The target is a CHRD domain-containing protein from Thermaceae, and the sequence shown may be a single domain of it.

Target sequence: MGVLSLVAWVVLALGQGGKKPEVYLAELAGQGLKGRAVVLVGSQGGLEVFVYLEGLRPGSGAYANHIHFNRGGNATCKEQNGDQILGLTSLVADANGRAVAYTRLPAASLPGGSTYVNVHANTPTPVGGTLACGDLQATEVRY

The site is a face of β-strands and nearby loops, against which a 64-residue minibinder lays its two helices.

Starting binder: SPEVDRAMAEVKRRFDERADEIIIEIAAGPDSPDAEEHQRRIRRARRELKRAIDDYDAAVERNR

The predicted pose of the binder on its target:
Amino acid sequence: MGVLSLVAWVVLALGQGGKKPEVYLAELAGQGLKGRAVVLVGSQGGLEVFVYLEGLRPGSGAYANHIHFNRGGNATCKEQNGDQILGLTSLVADANGRAVAYTRLPAASLPGGSTYVNVHANTPTPVGGTLACGDLQATEVRY
Amino acid sequence: SPEVDRAMAEVKRRFDERADEIIIEIAAGPDSPDAEEHQRRIRRARRELKRAIDDYDAAVERNR
Repeated sequence: MGVLSLVAWVVLALGQGGKKPEVYLAELAGQGLKGRAVVLVGSQGGLEVFVYLEGLRPGSGAYANHIHFNRGGNATCKEQNGDQILGLTSLVADANGRAVAYTRLPAASLPGGSTYVNVHANTPTPVGGTLACGDLQATEVRY
Repeated sequence: SPEVDRAMAEVKRRFDERADEIIIEIAAGPDSPDAEEHQRRIRRARRELKRAIDDYDAAVERNR
């Protein structure tokens, strides 16, 4: 018996000119931090982005985070080569070093090609270096 | 604050469950009845996760 994800179906349709996948997941990692980002693509456009992160210094303030992309469509966490961004709601570290944020981007779409999520060091300006990142991938399940 | 800690624990639990549920979701094809059920599960998971985050935010506000 085969197990197929809705995301795997949509990815196949995109390869044939169909709809883009509805759900993307990034596993966030770096510098002792870990977490996840979930991106939901609205059927009429727009994005909803859920981000969870743990391992932050307790009570240490707000951390900028973004979806990164580039014109080449080859942006990855490893290369840190996404020079364009979609801004997300800041992650505010609680007393246990955990943060969660929700962002609605009603006019945005997820760019074609590969994209990644960064969490940046909490320097107010300029935005600090990358503390954690992960590539956004359409979700699927296979047997 | 214990209330805030409990609310964040619920967010993490739901976040882990919702991400795992999405990864486990199965579609036999674009028009299958299983695809519709999986879409309903994704929409429910989205609503439950958003509610947990809202509850956490409210707990934080109550405990300022």

On the target, V23, L25, V38, L40, F50, Y52, V100 and Y102 form a largely hydrophobic surface, accompanied by the charged R36, E48 and R98. Every structure here is modelled, and every outcome reflects a computed assessment of the interface rather than a measured affinity. Each mutant is built on and compared with the incumbent, the best design so far. Residues belong to the binder unless marked as the target's.

## Mutant 1: K50V

K50, in helix 2, rests against target Y102. If K50V were made, binding would probably be severely compromised, so the starting design stays.

The mutant cannot be placed reliably on the target. Valine is short and a poor helix former, so it may fail to reach the tyrosine or may unsettle the helix.

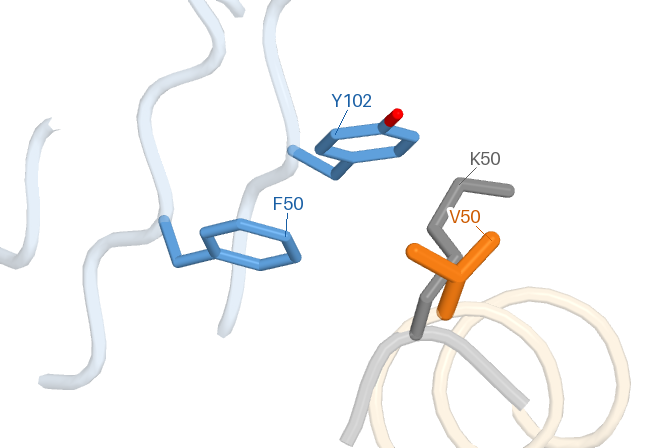
K50V beside target F50 and Y102, with the old side chain gray, the new one orange and target residues blue. Here and below, any dashes link polar atoms that lie close in one sampled model; the text counts only contacts that most of the models share.

## Mutant 2: A9D/H38F

Neither A9 in helix 1 nor H38 in helix 2 has a consistent target contact. With A9D/H38F, predicted affinity rises, and this mutant becomes the incumbent.

D9 forms a salt bridge with target R98, F38 grazes target V23 and T139, and M8 gains packing on target Y52. The new charge pair is a plausible contributor, but the two mutations' effects cannot be separated.

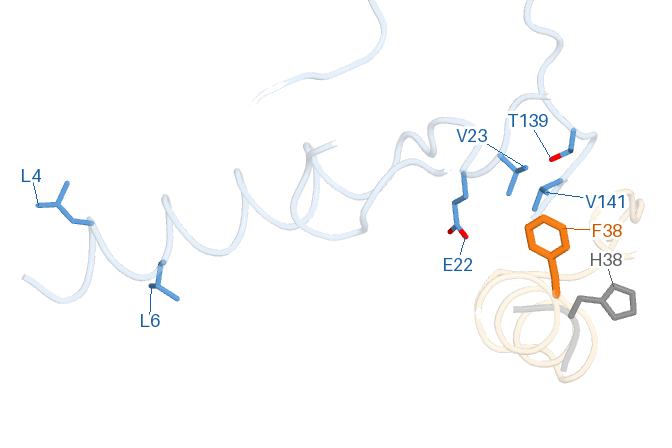
H38F with nearby target residues, including E22, V23, T139 and V141.

## Mutant 3: D5R/I53F

D5 in helix 1 hydrogen-bonds to target N96, while I53 in helix 2 sits against target F50, V100 and Y102. Compared with the incumbent, D5R/I53F is predicted to reduce affinity sharply, and it is dropped.

R5 lies against target N96 without the hydrogen bond, and F53 extends its packing to target A101. The binder shifts, gaining some contacts elsewhere but separating I22 from target V23. The larger ring may push it out of position, though the lost hydrogen bond could also matter.

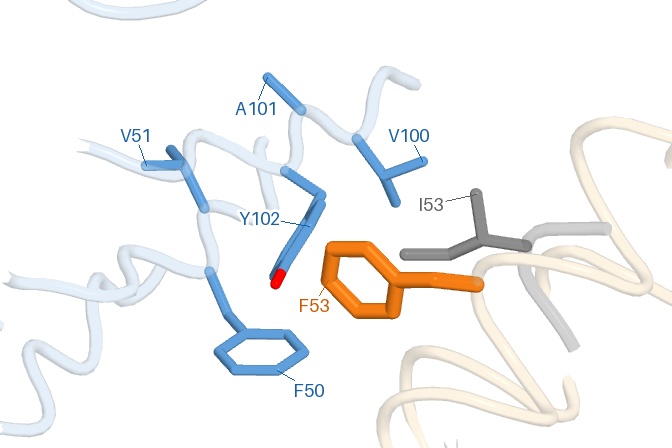
I53F among target F50, V51, V100, A101 and Y102.

## Mutant 4: P30F/Y56K

P30, in the loop between the helices, has no stable target contact, and Y56 in helix 2 covers target V100. Incorporating P30F/Y56K is expected to reduce affinity greatly, so neither mutation is kept.

No dependable bound arrangement emerges. Lysine may be a poor substitute for a ring over a hydrophobic valine, or removing proline may alter the loop.

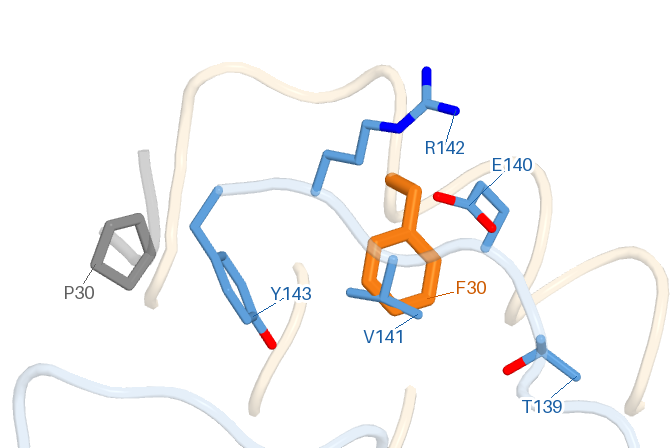
P30F, with the mutant laid onto the earlier design's pose, near target T139 through Y143.

## Mutant 5: D9W/Q39N

D9 pairs with target R98, and Q39 in helix 2 hydrogen-bonds to target E22. If D9W/Q39N were made, binding would probably be much weaker. The incumbent stands.

Neither new residue holds a target contact, and a salt bridge from K12 to target E54 also goes. Tryptophan cannot supply the negative charge, and asparagine may be too short to replace glutamine.

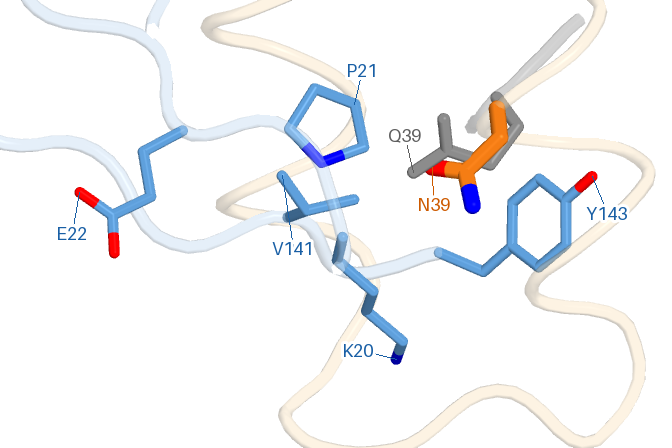
Q39N near target K20, P21, E22, V141 and Y143.

## Mutant 6: I26L

I26, late in helix 1, only brushes target E140, V141 and R142. With I26L, computed affinity stays about where it was, and the mutation is not adopted.

L26 settles against target T139. This loop seems to accept either shape of aliphatic side chain.

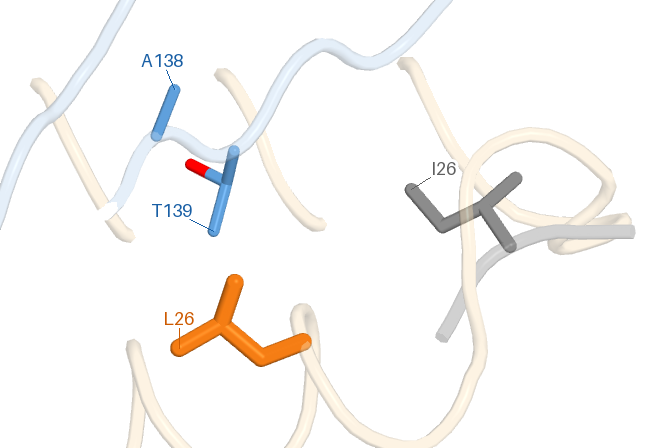
I26L near target A138 and T139, with the old binder laid onto the new pose.

## Mutant 7: I23L/E25A

In helix 1, I23 contacts target L25, and E25 lies against target E140. Relative to the incumbent, I23L/E25A is predicted to enhance affinity, and both mutations are carried forward.

L23 still meets target L25, while A25 touches target T139. The binder shifts, bringing A19 and I22 onto target L25, and D16 replaces D20 as the salt-bridge partner of target R36. Relief of repulsion between the glutamates and better coverage of the target leucine are both possible reasons.

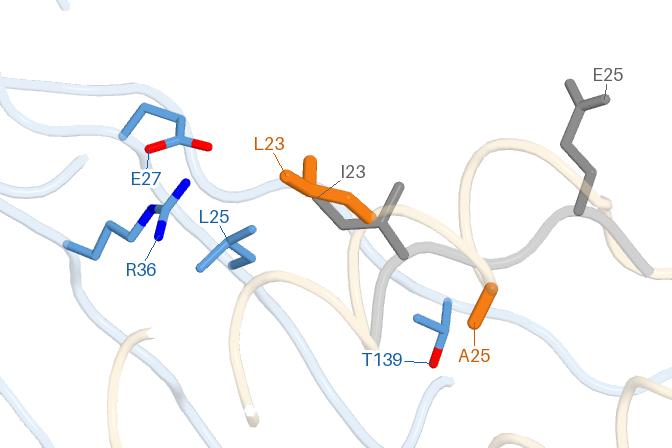
I23L/E25A near target L25, E27, R36 and T139, with the old binder laid onto the new pose.

## Mutant 8: D9W/R46Q

D9 pairs with target R98. R46, in helix 2, lies across target L40 and F50 and forms a salt bridge with target E48. Incorporating D9W/R46Q is expected to cut affinity steeply, and the pair is discarded.

The mutant finds no convincing position on the target. Removing a charge pair from each helix is a likely cause, although the share due to R46Q is unknown.

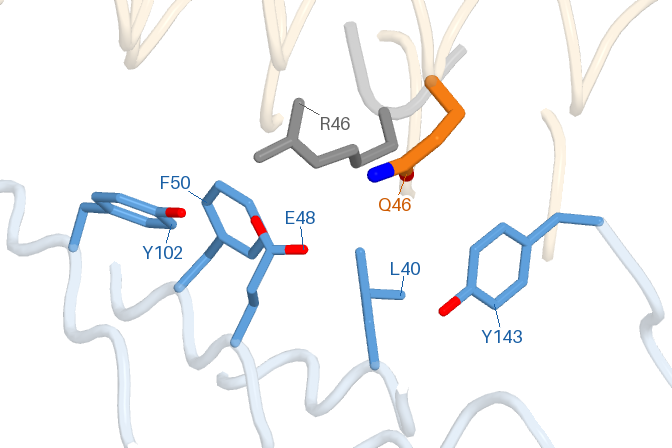
R46Q with target L40, E48, F50, Y102 and Y143.

## Mutant 9: A35F/Q39W

In helix 2, A35 skims target E140 and V141, while Q39 now hydrogen-bonds to target T139 and leans on target V141. If A35F/Q39W were made, binding would probably suffer badly, so the incumbent stays.

Neither ring makes a lasting contact, and A25 leaves target T139, although D20 regains target R36 and I26 meets target A138. As in mutant 5, losing the glutamine's hydrogen bond may be part of the cost.

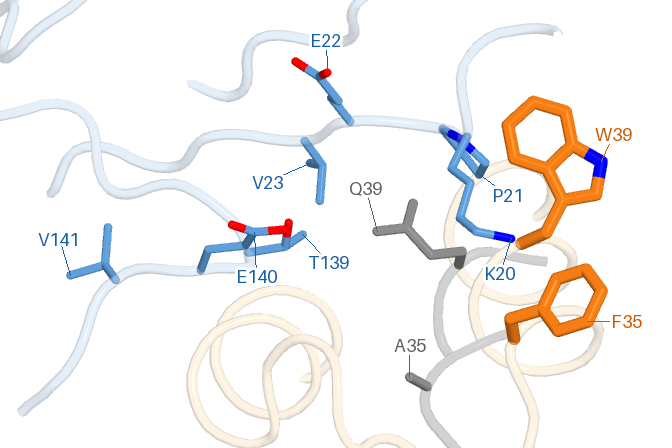
A35F/Q39W near target K20 through V23 and T139 through V141.

## Mutant 10: R18F

R18, in helix 1, has no regular partner on the target. With R18F, modelled affinity rises, making this the new incumbent.

F18 packs against target V38, L40 and F50. Contacts also rearrange elsewhere, with A25 and I26 reaching target V141 and M8 leaving target Y52. The gain belongs to this single mutation, probably because the ring covers a hydrophobic patch that arginine left unused.

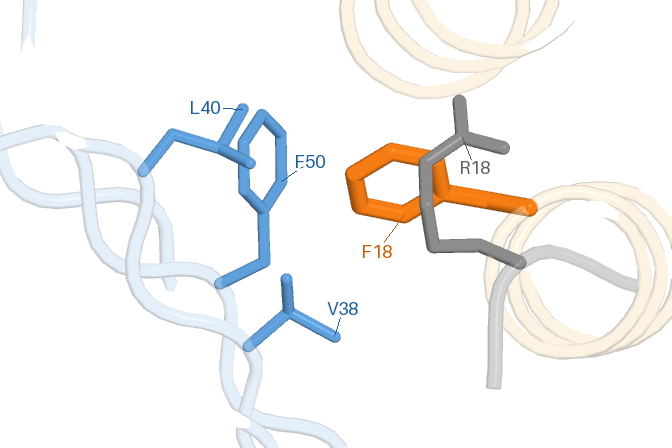
R18F beside target V38, L40 and F50.

## Mutant 11: K12Q/F18M

K12 in helix 1 lies along target Y52, and F18 covers target V38, L40 and F50. Compared with the incumbent, K12Q/F18M is predicted to roughly preserve affinity, and it is not taken up.

Q12 keeps the packing and hydrogen-bonds to target Y52, E54 and R98. M18 retains target V38 and F50 but misses target L40. Methionine may be an adequate substitute, or the new hydrogen bonds may offset poorer packing.

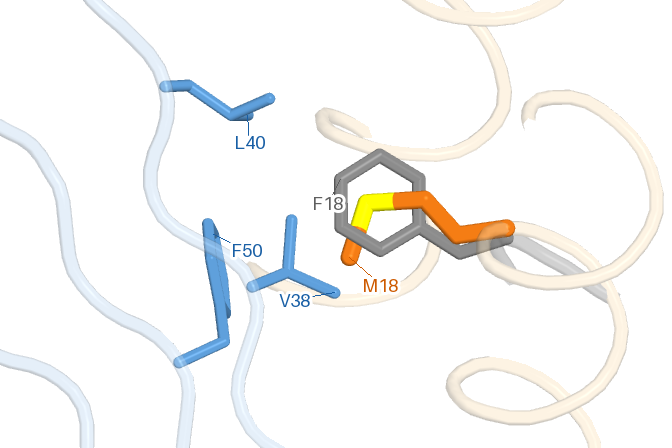
F18M beside target V38, L40 and F50.

## Mutant 12: R43K

R43, in helix 2, rests on target Y143 and hydrogen-bonds to its backbone. Incorporating R43K is not expected to alter affinity appreciably, so arginine stays.

K43 keeps the packing without the hydrogen bond, and Q39 also reaches target Y143. That bond appears to be dispensable.

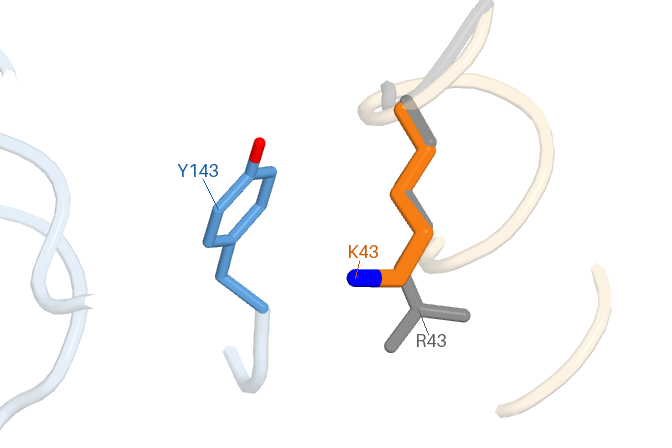
R43K beside target Y143.

## Mutant 13: E3D/K50R

E3, early in helix 1, makes no persistent contact, and K50 rests on target Y102. If E3D/K50R were made, binding would probably be much the same. The incumbent is retained.

D3 remains unengaged. R50 forms a salt bridge with target E48, packs against target F50 and Y102, and hydrogen-bonds to that tyrosine, while R46 loses its own hydrogen bond to it. The arginines may be competing for the same partners.

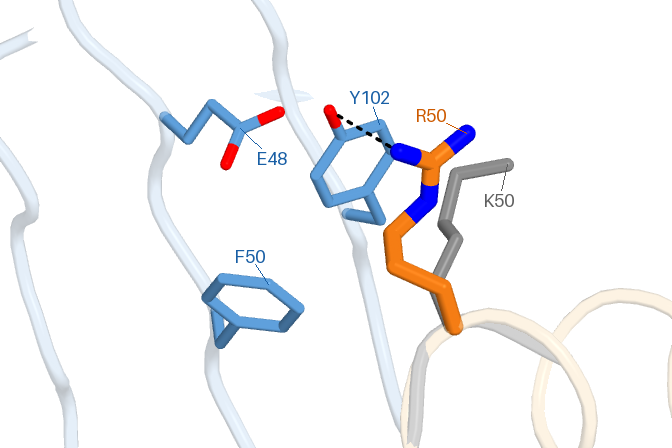
K50R with target E48, F50 and Y102.

## Mutant 14: R43L/I53Y

R43 packs against and hydrogen-bonds to target Y143, and I53 sits on target F50, V100 and Y102. With R43L/I53Y, predicted affinity falls, and both mutations are set aside.

L43 hardly reaches target Y143. Y53 adds packing on target A101 and a hydrogen bond to the backbone of target V51, but F18 loses target F50, A25 loses target V141 and I42 loses target Y143. Together with mutant 3, this suggests that a ring at 53 disturbs packing elsewhere, though neither mutant tests it alone.

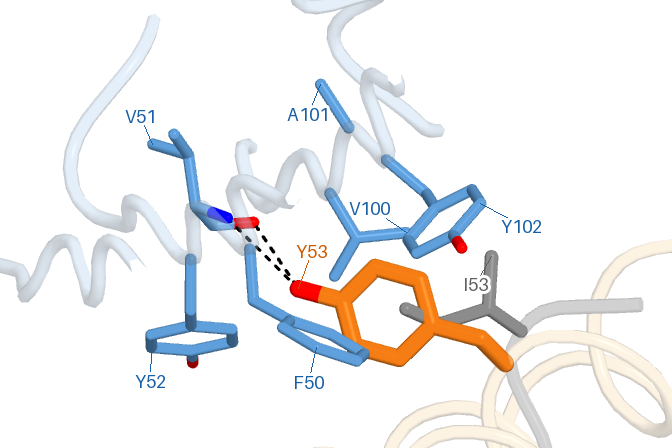
I53Y among target F50 through Y52 and V100 through Y102.

## Mutant 15: A19V/L23E

In helix 1, A19 touches target R36 and L23 touches target L25. Against the incumbent, A19V/L23E is predicted to leave affinity about level, and it is not carried forward.

V19 makes only glancing contact with target R36 and V38. E23 exchanges the leucine's packing for a salt bridge with target R36, which may be a roughly even trade.

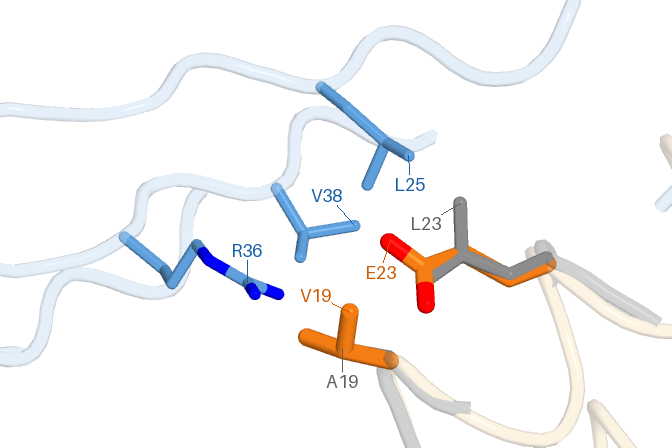
A19V/L23E near target L25, R36 and V38.

## Mutant 16: D9G/I26K

D9 pairs with target R98, and I26 lies on target T139 and V141. Incorporating D9G/I26K is expected to make little difference to affinity, so the incumbent holds.

K26 keeps the same packing partners, presumably through its aliphatic stem, while G9 scarcely meets target R98. The D9 salt bridge thus looks nonessential here, so the losses in mutants 5 and 8 may owe more to tryptophan's bulk or to the accompanying mutations.

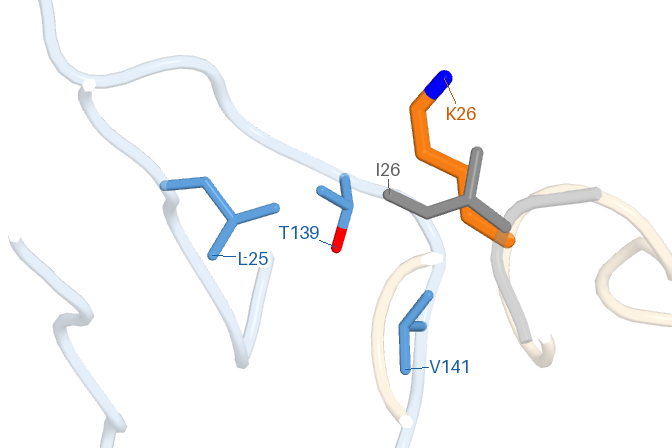
I26K with target L25, T139 and V141.

## Mutant 17: L23I/K50I

L23 contacts target L25, and K50 contacts target Y102. If L23I/K50I were made, binding would probably be essentially untouched. Neither mutation is adopted.

I23 only grazes target L25, and I50 packs against target F50 and Y102. R46 loses its packing on target F50 and its hydrogen bond to target Y102, and M8 leaves target V100. Position 50 apparently needs no charge. Valine may have been too small in mutant 1, or the starting design less forgiving; the contacts do not settle which.

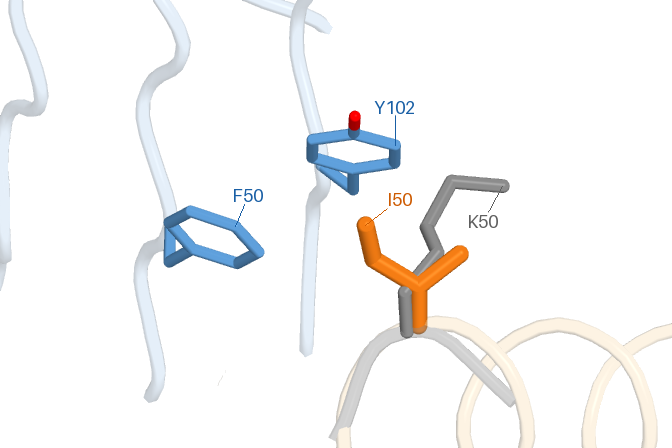
K50I beside target F50 and Y102.

## The best design and what the target favors

The best design overall is mutant 10, which carries A9D/R18F/I23L/E25A/H38F. It is predicted to bind far better than the starting design, and its interface is modelled with confidence.

Final binder: SPEVDRAMDEVKRRFDEFADEILIAIAAGPDSPDAEEFQRRIRRARRELKRAIDDYDAAVERNR

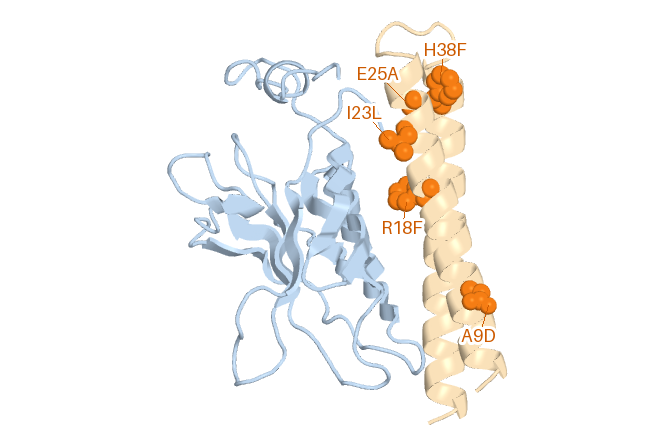
The whole final complex, with the target pale blue, the binder pale orange and side chains that differ from the start as orange spheres.

The predictions favor broad hydrophobic coverage of the target's strands. In helix 1, M8 and V11 cover target V100, F15 spans target V38, F50 and Y52, and I22 and L23 meet target L25. Of these, only position 23 is varied, so the rest are judged by contacts alone. The clearest lesson is at position 18, where target V38, L40 and F50 favor a large nonpolar side chain such as phenylalanine. In helix 2, L49, I53 and Y56 continue the coverage over target F50 and V100.

Around this core, the favored design places acids at 9 and 16 opposite target R98 and R36, a hydrogen-bonding aspartate at 5 by target N96, and arginine at 46 opposite target E48. It keeps glutamine at 39 and has a small neutral residue at 25, near target E140. Positions 9, 12, 23, 26, 43 and 50 each accept some substitution, but extra polar contacts do not reliably raise predicted affinity.

The predictions argue against valine at 50, at least in the starting design. With less certainty, because the mutations come in pairs, they also argue against aromatic rings at 53, tryptophan at 9, and giving up Q39, R46 or Y56.